# A Minibinder at the Helical Face of a DUF3574 Domain

The starting design is a 64-residue minibinder, directed against a DUF3574 domain-containing protein from a Verrucomicrobiota bacterium. It sits with its first strand and second helix against the target.

Target sequence: MKRRIMQKGWVVLALSLVLGAYDPTCGAAPATAVPAAADMPAEWVKTEIYFGRDLPGGQEISRWAWADFMDKVLTQHFPKGLTVYEAYGQMQHADGRIEKQSTWVVAVVHPKDPAIDKTIQEIINVFRKQFNKAQVVHVSTPVISARFYAD

Starting design: MEEALEILKGVKRVDSFAGVDRDGKPVVVFEAEDKDGNEVDYELEMASEEDARRLFDELRKLQQ

Backbone model:
């Protein structure tokens, strides 16, 4: 059982930045270059995908199986980066029983774009097909601004 | 791994697959239709996570 310390007292959300269709070159950011927001009124979205770890029969998706999904599916679709963190959820059934489930949360900040939405749906479909319709929650939130700070 | 690949020779289609840990060992679980049309559930203990991930590559091909 991979019962490592999966729970954290804090959920740390780090933003993964996807630069849009306008991208002045880093080494040539000329005086005429402006942030993408100045070139057009781009709408940015934070997409969060909550992947449930429960499998039939009371089992959980292992960390190595999740790592494989991250390497073979998630990163292939978002090679510029994404943020993943461990989370914990619970619900109460109609009979009063409380069910608890560990989850993986994938967060990506991206321009509002139907092509990106299609990519996200593909990722969800692949996950659910592979892991026997494991639960997924998909949330998209408009953001006021997104900025990337890296060398 | 040889035993896992031999089992796949009798598989027509993989419906789902996942990895679990059981007693400190990586286990590949998958649901499949065999070539006789039967629905079969498999649980295969793998020698390593690397072998388990290699089996995932084969299962992914059969899920199409």
């Amino acid at each position: 059982m991979k019962r490592r310390i999966m729970q954290k007292g804090w959920v740390v959300l780090a933003l993964s930045l996807v630069l849009g269709a306008y991208d002045p070159t880093c080494g040539a950011a000329p005086a005429t270059a402006v942030p993408a927001a100045a070139d057009m009124p781009a709408e940015w979205v934070k997409t969060e995908i909550y992947f449930g770890r429960d499998l039939p029969g009371g089992q959980e998706i292992s960390r190595w199986a999740w790592a494989d999904f991250m390497d073979k599916v998630l990163t292939q679709h978002f090679p510029k980066g994404l943020t993943v963190y461990e989370a914990y959820g619970q619900m109460q059934h109609a009979d009063g029983r409380i069910e608890k489930q560990s989850t993986w949360v994938v967060a990506v900040v991206h321009p509002k774009d139907p092509a990106i939405d299609k990519t996200i749906q593909e990722i969800i479909n692949v996950f659910r097909k592979q892991f026997n319709k494991a639960q997924v929650v998909h949330v998209s939130t408009p953001v006021i601004s997104a900025r990337f700070y890296a060398d | 791994m040889e035993e896992a690949l031999e089992i796949l020779k009798g598989v027509k289609r993989v419906d789902s697959f996942a990895g679990v840990d059981r007693d400190g060992k990586p286990v590949v679980v998958f649901e499949a239709e065999d070539k006789d049309g039967n629905e079969v559930d498999y649980e295969l203990e793998m020698a390593s996570e690397e072998d388990a991930r290699r089996l995932f590559d084969e299962l992914r091909k059969l899920q199409q």

The binder's first strand makes backbone hydrogen bonds from Phe17 to the target's Gln130 and from Gly19 to its Ser62. Binder residues Pro26, Glu49, Ala52, Arg53 and Phe56 gather around the target's Trp64, while charged side chains on the second helix meet the target's Asp68, Asp71 and Lys72.

All structures and outcomes here come from a model's predictions, and none has been tested experimentally. Each candidate is made from, and compared with, the working design, the best one so far. Mutations always refer to the binder.

## The Trp64 pocket and the binder's sheet

The first candidate combines V28I, E49R and A52Y. Glu49 and Ala52 rest against the target's Trp64, and Val28 grazes it. With these mutations the binder should bind far less avidly than the working design. The model cannot place it reliably. Three larger side chains may crowd the indole ring, though no single one can be blamed.

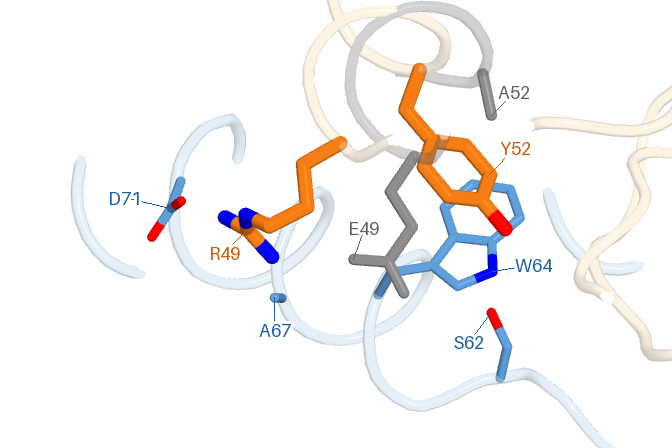
E49R and A52Y overlaid on the earlier pose near Ser62, Trp64, Ala67 and Asp71, with old side chains gray, new ones orange and target residues blue. In every panel, a dashed line is a polar contact in that particular model; only those that persist from model to model count as bonds in the text.

The next candidate carries F17H, V20R and Q63I. Phe17 lies against the target's Gln130, Val20 touches its Gln59, and Gln63 hydrogen-bonds to its Lys129. This is probably a much worse binder, and its position on the target is uncertain. Isoleucine cannot make glutamine's side-chain hydrogen bond, and two nonpolar strand residues turn polar, so several causes are plausible.

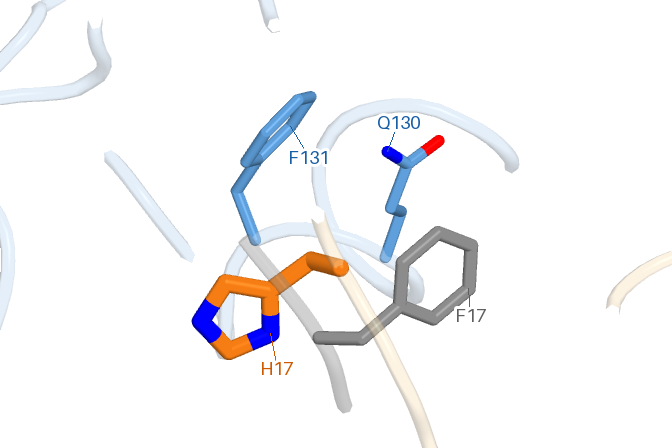
F17H overlaid on the earlier pose near the target's Gln130 and Phe131.

F17P, V27P and E49D come next. Phe17 pairs with the backbone of the target's Gln130, while Val27 brushes its Trp64 and Glu49 leans on it. In silico, affinity falls sharply relative to the working design, and no dependable complex emerges. Proline lacks an amide hydrogen and fits poorly within strands, so two of them may disrupt the sheet.

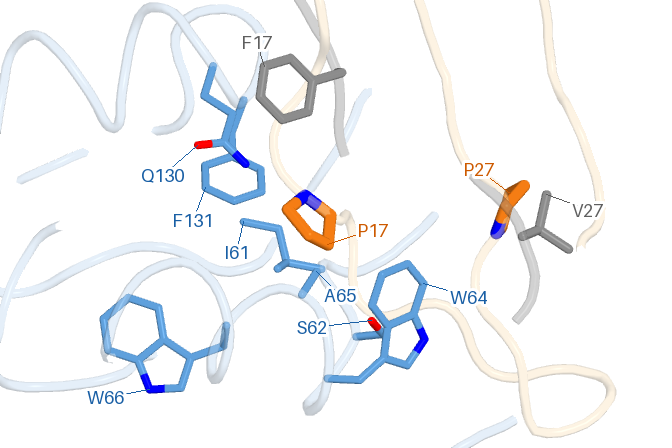
F17P and V27P overlaid on the earlier pose near the target's Ser62, Trp64, Gln130 and Phe131.

D41A replaces a third-strand aspartate that has no persistent contact with the target. Carrying it, the modelled complex appears about as stable as that of the working design. Ala41 makes no lasting contact either, which may explain the indifference, and the mutation is not retained.

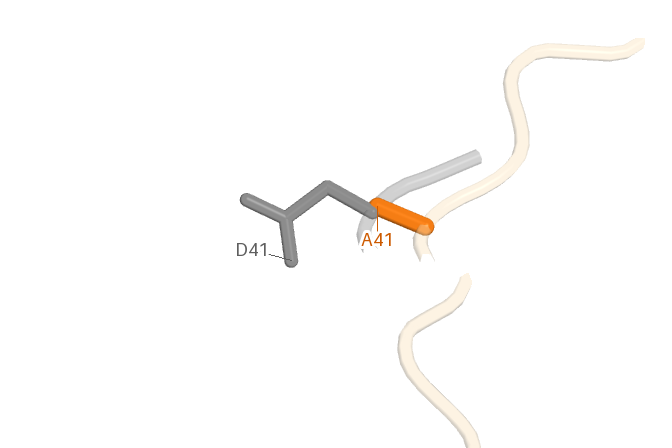
D41A, with no target residue close enough to be drawn.

## The face of the Trp64 helix

F56N alters a second-helix residue whose ring lies across the target's Trp64, Ala65 and Asp68. In terms of predicted binding, it is a large step backward from the working design. No reliable placement is found. A small polar amide is probably a poor cover for the nonpolar surface of tryptophan and alanine.

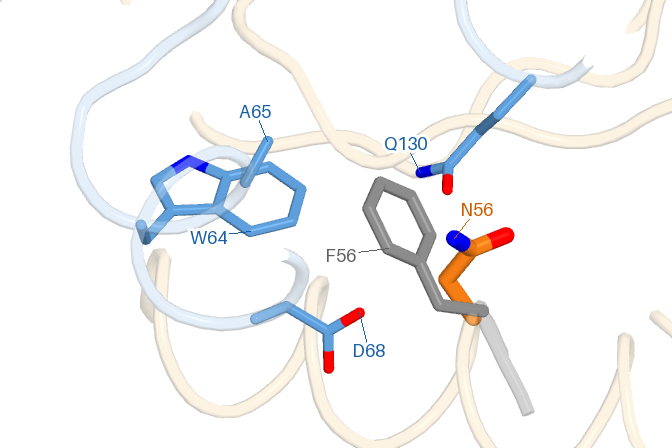
F56N overlaid on the earlier pose near the target's Trp64, Ala65, Asp68 and Gln130.

F56L changes the same phenylalanine, with the same target neighbours. The resulting binder should bind more avidly than the working design. Leu56 keeps contact with the target's Trp64 and Asp68, though not Ala65. Taken with the asparagine result, this suggests that the position needs hydrophobic character but not an aromatic ring, and that leucine fits the space more comfortably. F56L joins the working design.

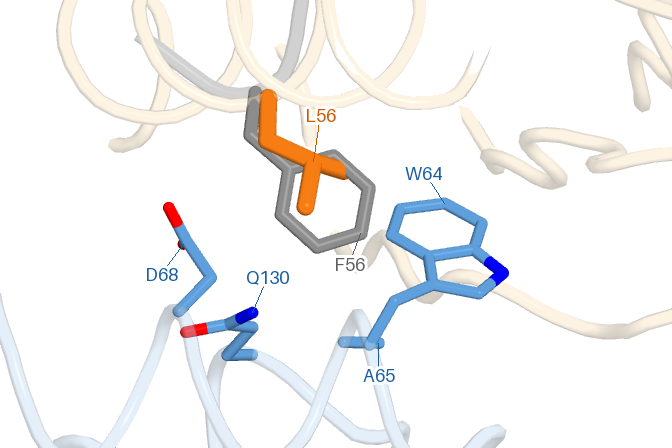
F56L near the target's Trp64, Ala65, Asp68 and Gln130.

D21E lengthens a first-strand side chain that hydrogen-bonds to the target's Trp64. The candidate is probably a worse binder than the working design. Glu21 loses that bond and only skims the target's Ser62. The charge is unchanged, so the likely cause is geometry: an extra methylene moves the carboxylate out of position.

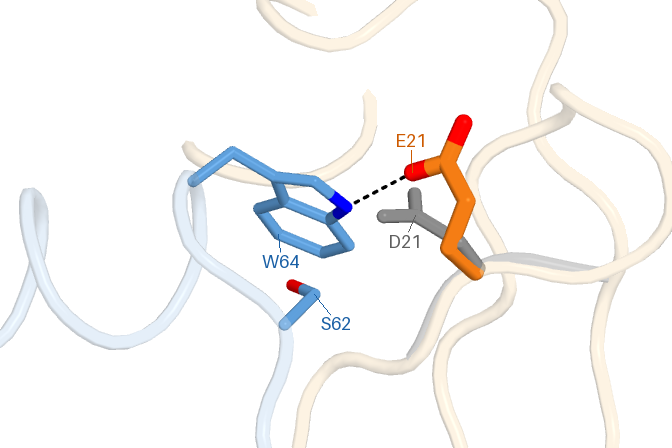
D21E near the target's Ser62 and Trp64.

## The Asn132 edge and the outer strands

D15M, S16L and F17Y alter consecutive strand residues. Asp15 grazes the target's Lys129, Ser16 touches its Asn132, and Phe17 pairs with its Gln130. Computed affinity declines steeply from that of the working design, and the binding mode is unresolved. Greasy side chains at 15 and 16 may suit this polar edge poorly, but their effects cannot be separated from tyrosine's.

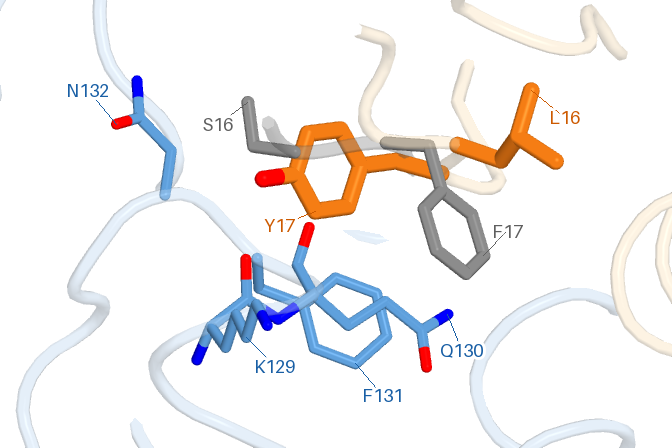
F17Y and S16L overlaid on the earlier pose near the target's Lys129, Gln130, Phe131 and Asn132.

S16N changes only the serine that meets the target's Asn132. The predicted complex appears less stable than with the working design. Asn16 keeps the contact, while the binder's Arg60 moves away from the target's Lys72 and touches its Val73. These contacts do not clearly explain the loss, although the larger side chain may shift how the binder sits.

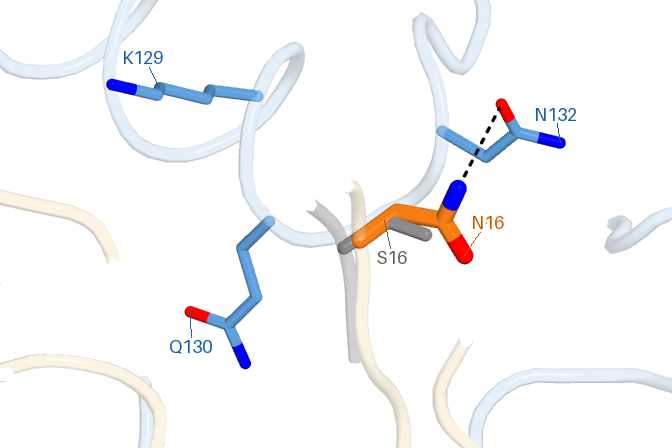
S16N near the target's Lys129, Gln130 and Asn132.

D41A is now tried with Leu56 present, a background in which Asp41 lightly contacts the target's Arg4 and Ile5. For predicted binding, this is a major setback from the working design. The model finds no convincing arrangement. An attraction to the arginine may be lost, but so faint a contact hardly explains the drop, especially as the same mutation was neutral before.

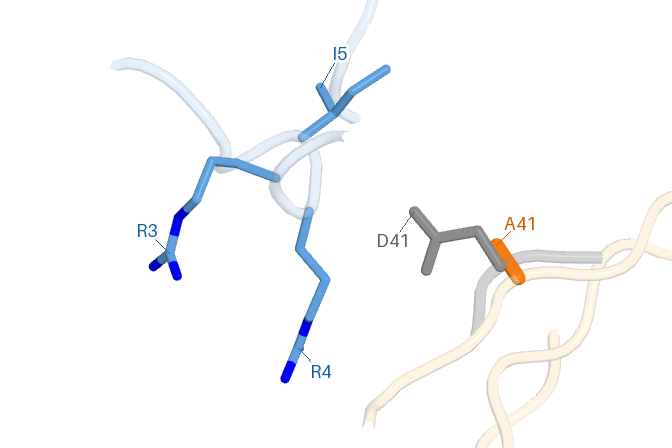
D41A overlaid on the earlier pose near the target's Arg3, Arg4 and Ile5.

E31D shortens a second-strand glutamate that just reaches the target's Asn132. This binder is expected to bind much less avidly than the working design, and it cannot be positioned with any assurance. Keeping the charge is apparently not enough. Aspartate has less reach and is generally less at home in a strand.

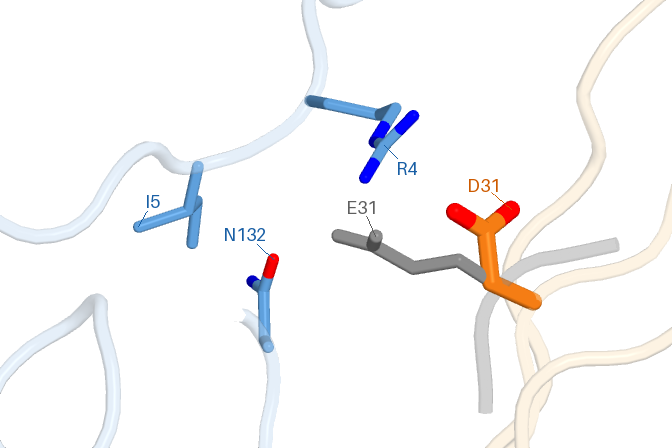
E31D overlaid on the earlier pose near the target's Arg4, Ile5 and Asn132.

E31M puts a nonpolar chain in place of the same glutamate at the edge of the target's Asn132. It is probably a far worse binder than the working design, again without a trustworthy placement. Aspartate keeps the charge and methionine roughly the length, so the position may need both. The slight original contact does not account for such sensitivity.

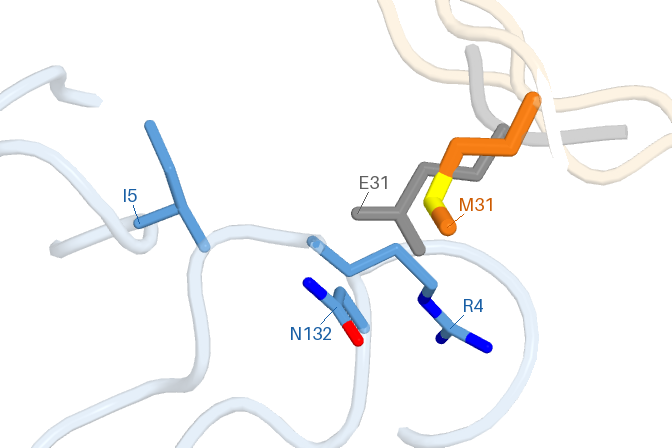
E31M overlaid on the earlier pose near the target's Arg4, Ile5 and Asn132.

## The central patch and its rim

Another candidate combines G19S, E49D and R53K. Gly19 bonds through its backbone to the target's Ser62. Glu49 and Arg53 flank the target's Trp64, and Arg53 also forms a salt bridge with its Asp71. In silico, affinity drops far below that of the working design, and the complex is poorly defined. A side chain at 19 may obstruct the close backbone approach, while the other replacements may fit less well around the indole.

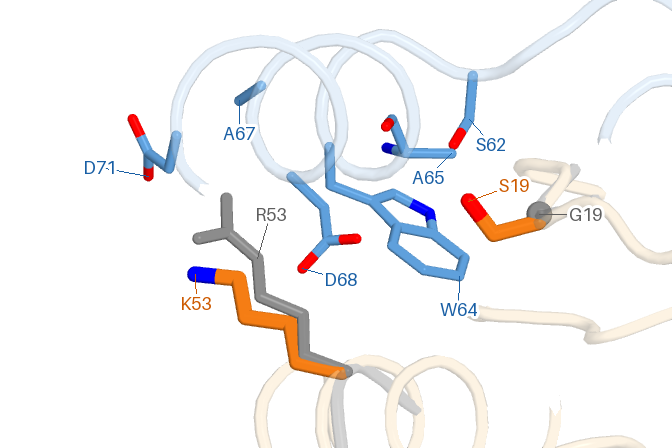
G19S and R53K overlaid on the earlier pose near the target's Ser62, Trp64, Asp68 and Asp71.

A18L, V28A and Q64N are tested together. Ala18 nestles against the target's Leu55 and Phe131, Val28 brushes its Trp64, and the binder's Gln64 brushes its Lys129. With them, the modelled complex appears much less stable than with the working design, and the binder's location is unclear. Leucine may overfill the space at 18, or alanine at 28 may weaken the sheet.

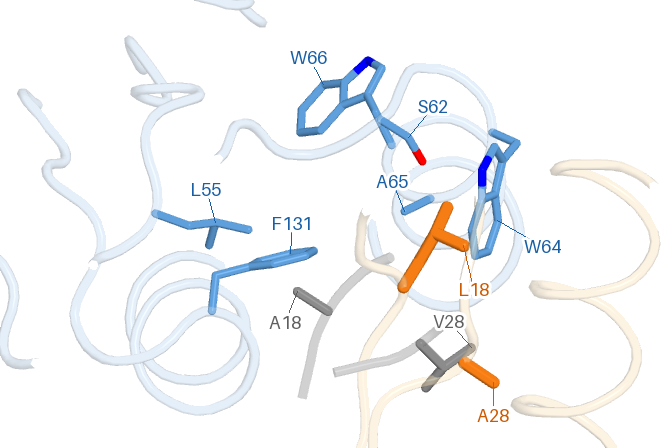
A18L and V28A overlaid on the earlier pose near the target's Leu55, Ser62, Trp64 and Phe131.

S16Q, D41E and L56A affect separate regions. Ser16 meets the target's Asn132, Asp41 grazes its Arg4 and Ile5, and Leu56 covers its Trp64 and Asp68. In terms of predicted binding, the set is a long step backward from the working design. No credible complex results. Enlarging 16 and removing hydrophobic bulk at 56 both echo earlier losses, though neither is isolated here.

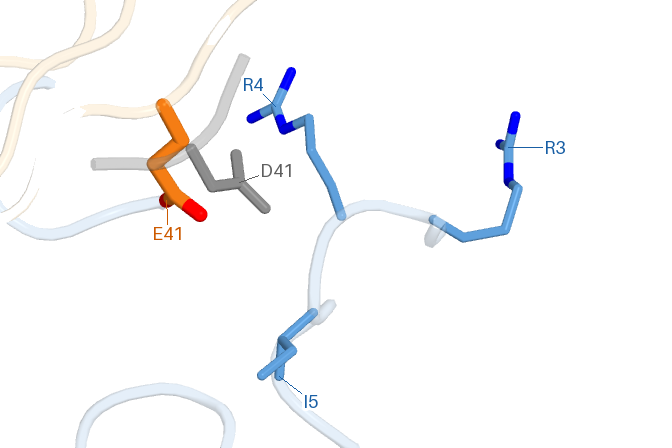
D41E overlaid on the earlier pose near the target's Arg3, Arg4 and Ile5.

E31D, E49K and D57W replace three acidic residues. Glu31 skims the target's Asn132, Glu49 lies on its Trp64, and Asp57 pairs with its Lys72 while sitting near its Asp68. The variant should bind far less avidly than the working design, and its placement is doubtful. Tryptophan cannot keep the salt bridge, but E31D alone gives a similar loss, so little can be concluded about the other two.

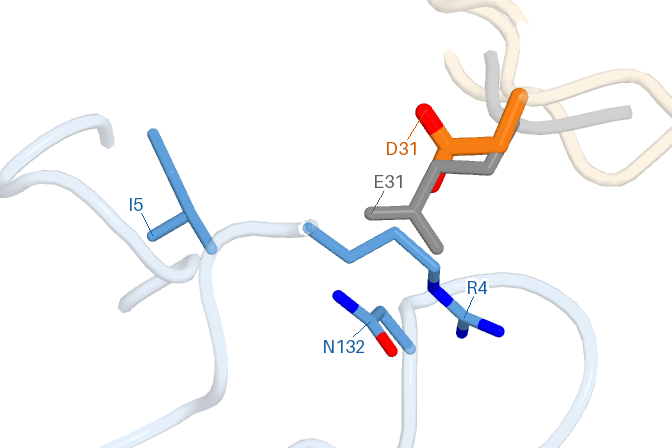
E31D overlaid on the earlier pose near the target's Arg4, Ile5 and Asn132.

E43D shortens a third-strand glutamate that makes no sustained contact with the target. This candidate is probably a much worse binder than the working design. The model cannot settle on a complex. Contacts offer no explanation, although aspartate's low strand propensity could unsettle the binder's own fold.

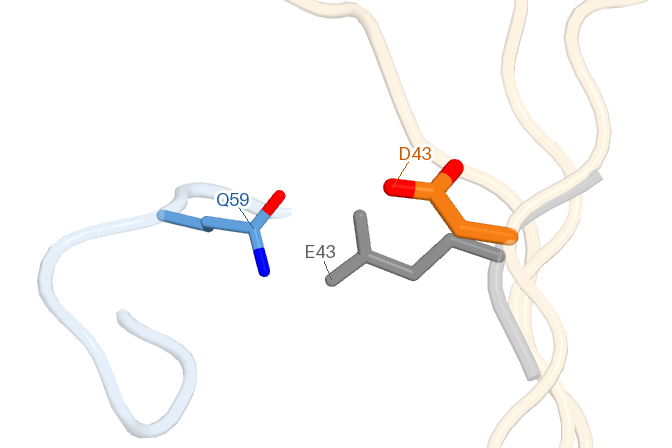
E43D overlaid on the earlier pose near the target's Gln59.

I7V, A18S and D41A form the next candidate. Ile7, in the first helix, has no regular target contact. Ala18 touches the target's Leu55 and Phe131, and Asp41 brushes its Arg4 and Ile5. Computed affinity improves over the working design. Ser18 keeps both of alanine's partners, probably because it is still small, while Val7 and Ala41 make no lasting contact with the target. The contacts do not explain the gain, and no one mutation can take the credit. All three are carried forward.

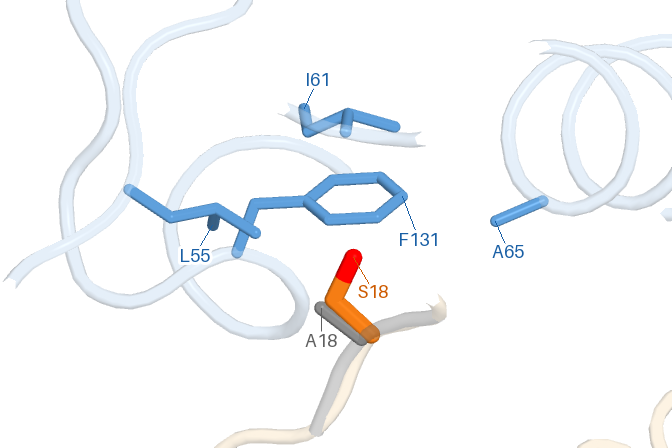
A18S near the target's Leu55, Ile61, Ala65 and Phe131.

## What the target asks of a binder

The best design carries I7V, A18S, D41A and F56L. It is predicted to bind far better than the starting design, and its interface is modelled with confidence.

Final design: MEEALEVLKGVKRVDSFSGVDRDGKPVVVFEAEDKDGNEVAYELEMASEEDARRLLDELRKLQQ

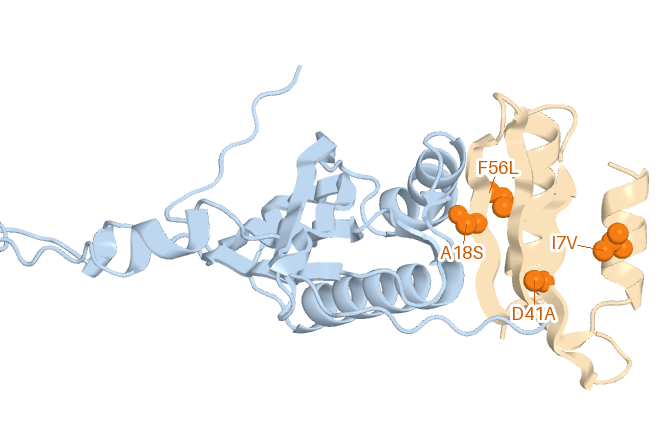
The whole final complex, with the target pale blue, the binder pale orange and side chains that differ from the start as orange spheres.

The predictions favor a close, largely nonpolar fit around the target's Trp64. The clearest evidence is at binder position 56, where leucine does better than phenylalanine and asparagine does far worse. Aspartate is preferred to glutamate at 21, where it hydrogen-bonds to the tryptophan. Pro26, Glu49 and Ala52 complete the pocket.

Along the first strand, the favored designs keep the backbone bonds from Phe17 and Gly19 to the target's Gln130 and Ser62, with a small residue at 18 and serine at 16. They also keep salt bridges from Arg53 to the target's Asp68 and Asp71, from Arg60 to its Asp68, and from Asp57 to its Lys72, though none of these residues is tested alone.

The predictions argue for retaining glutamate at 31 and 43, despite how little either touches the target, and alanine at 41 fares differently in each background. On the weaker evidence of combined mutations, they discourage prolines within the strands, added bulk at 18, 19 and 52, and a very small side chain at 56.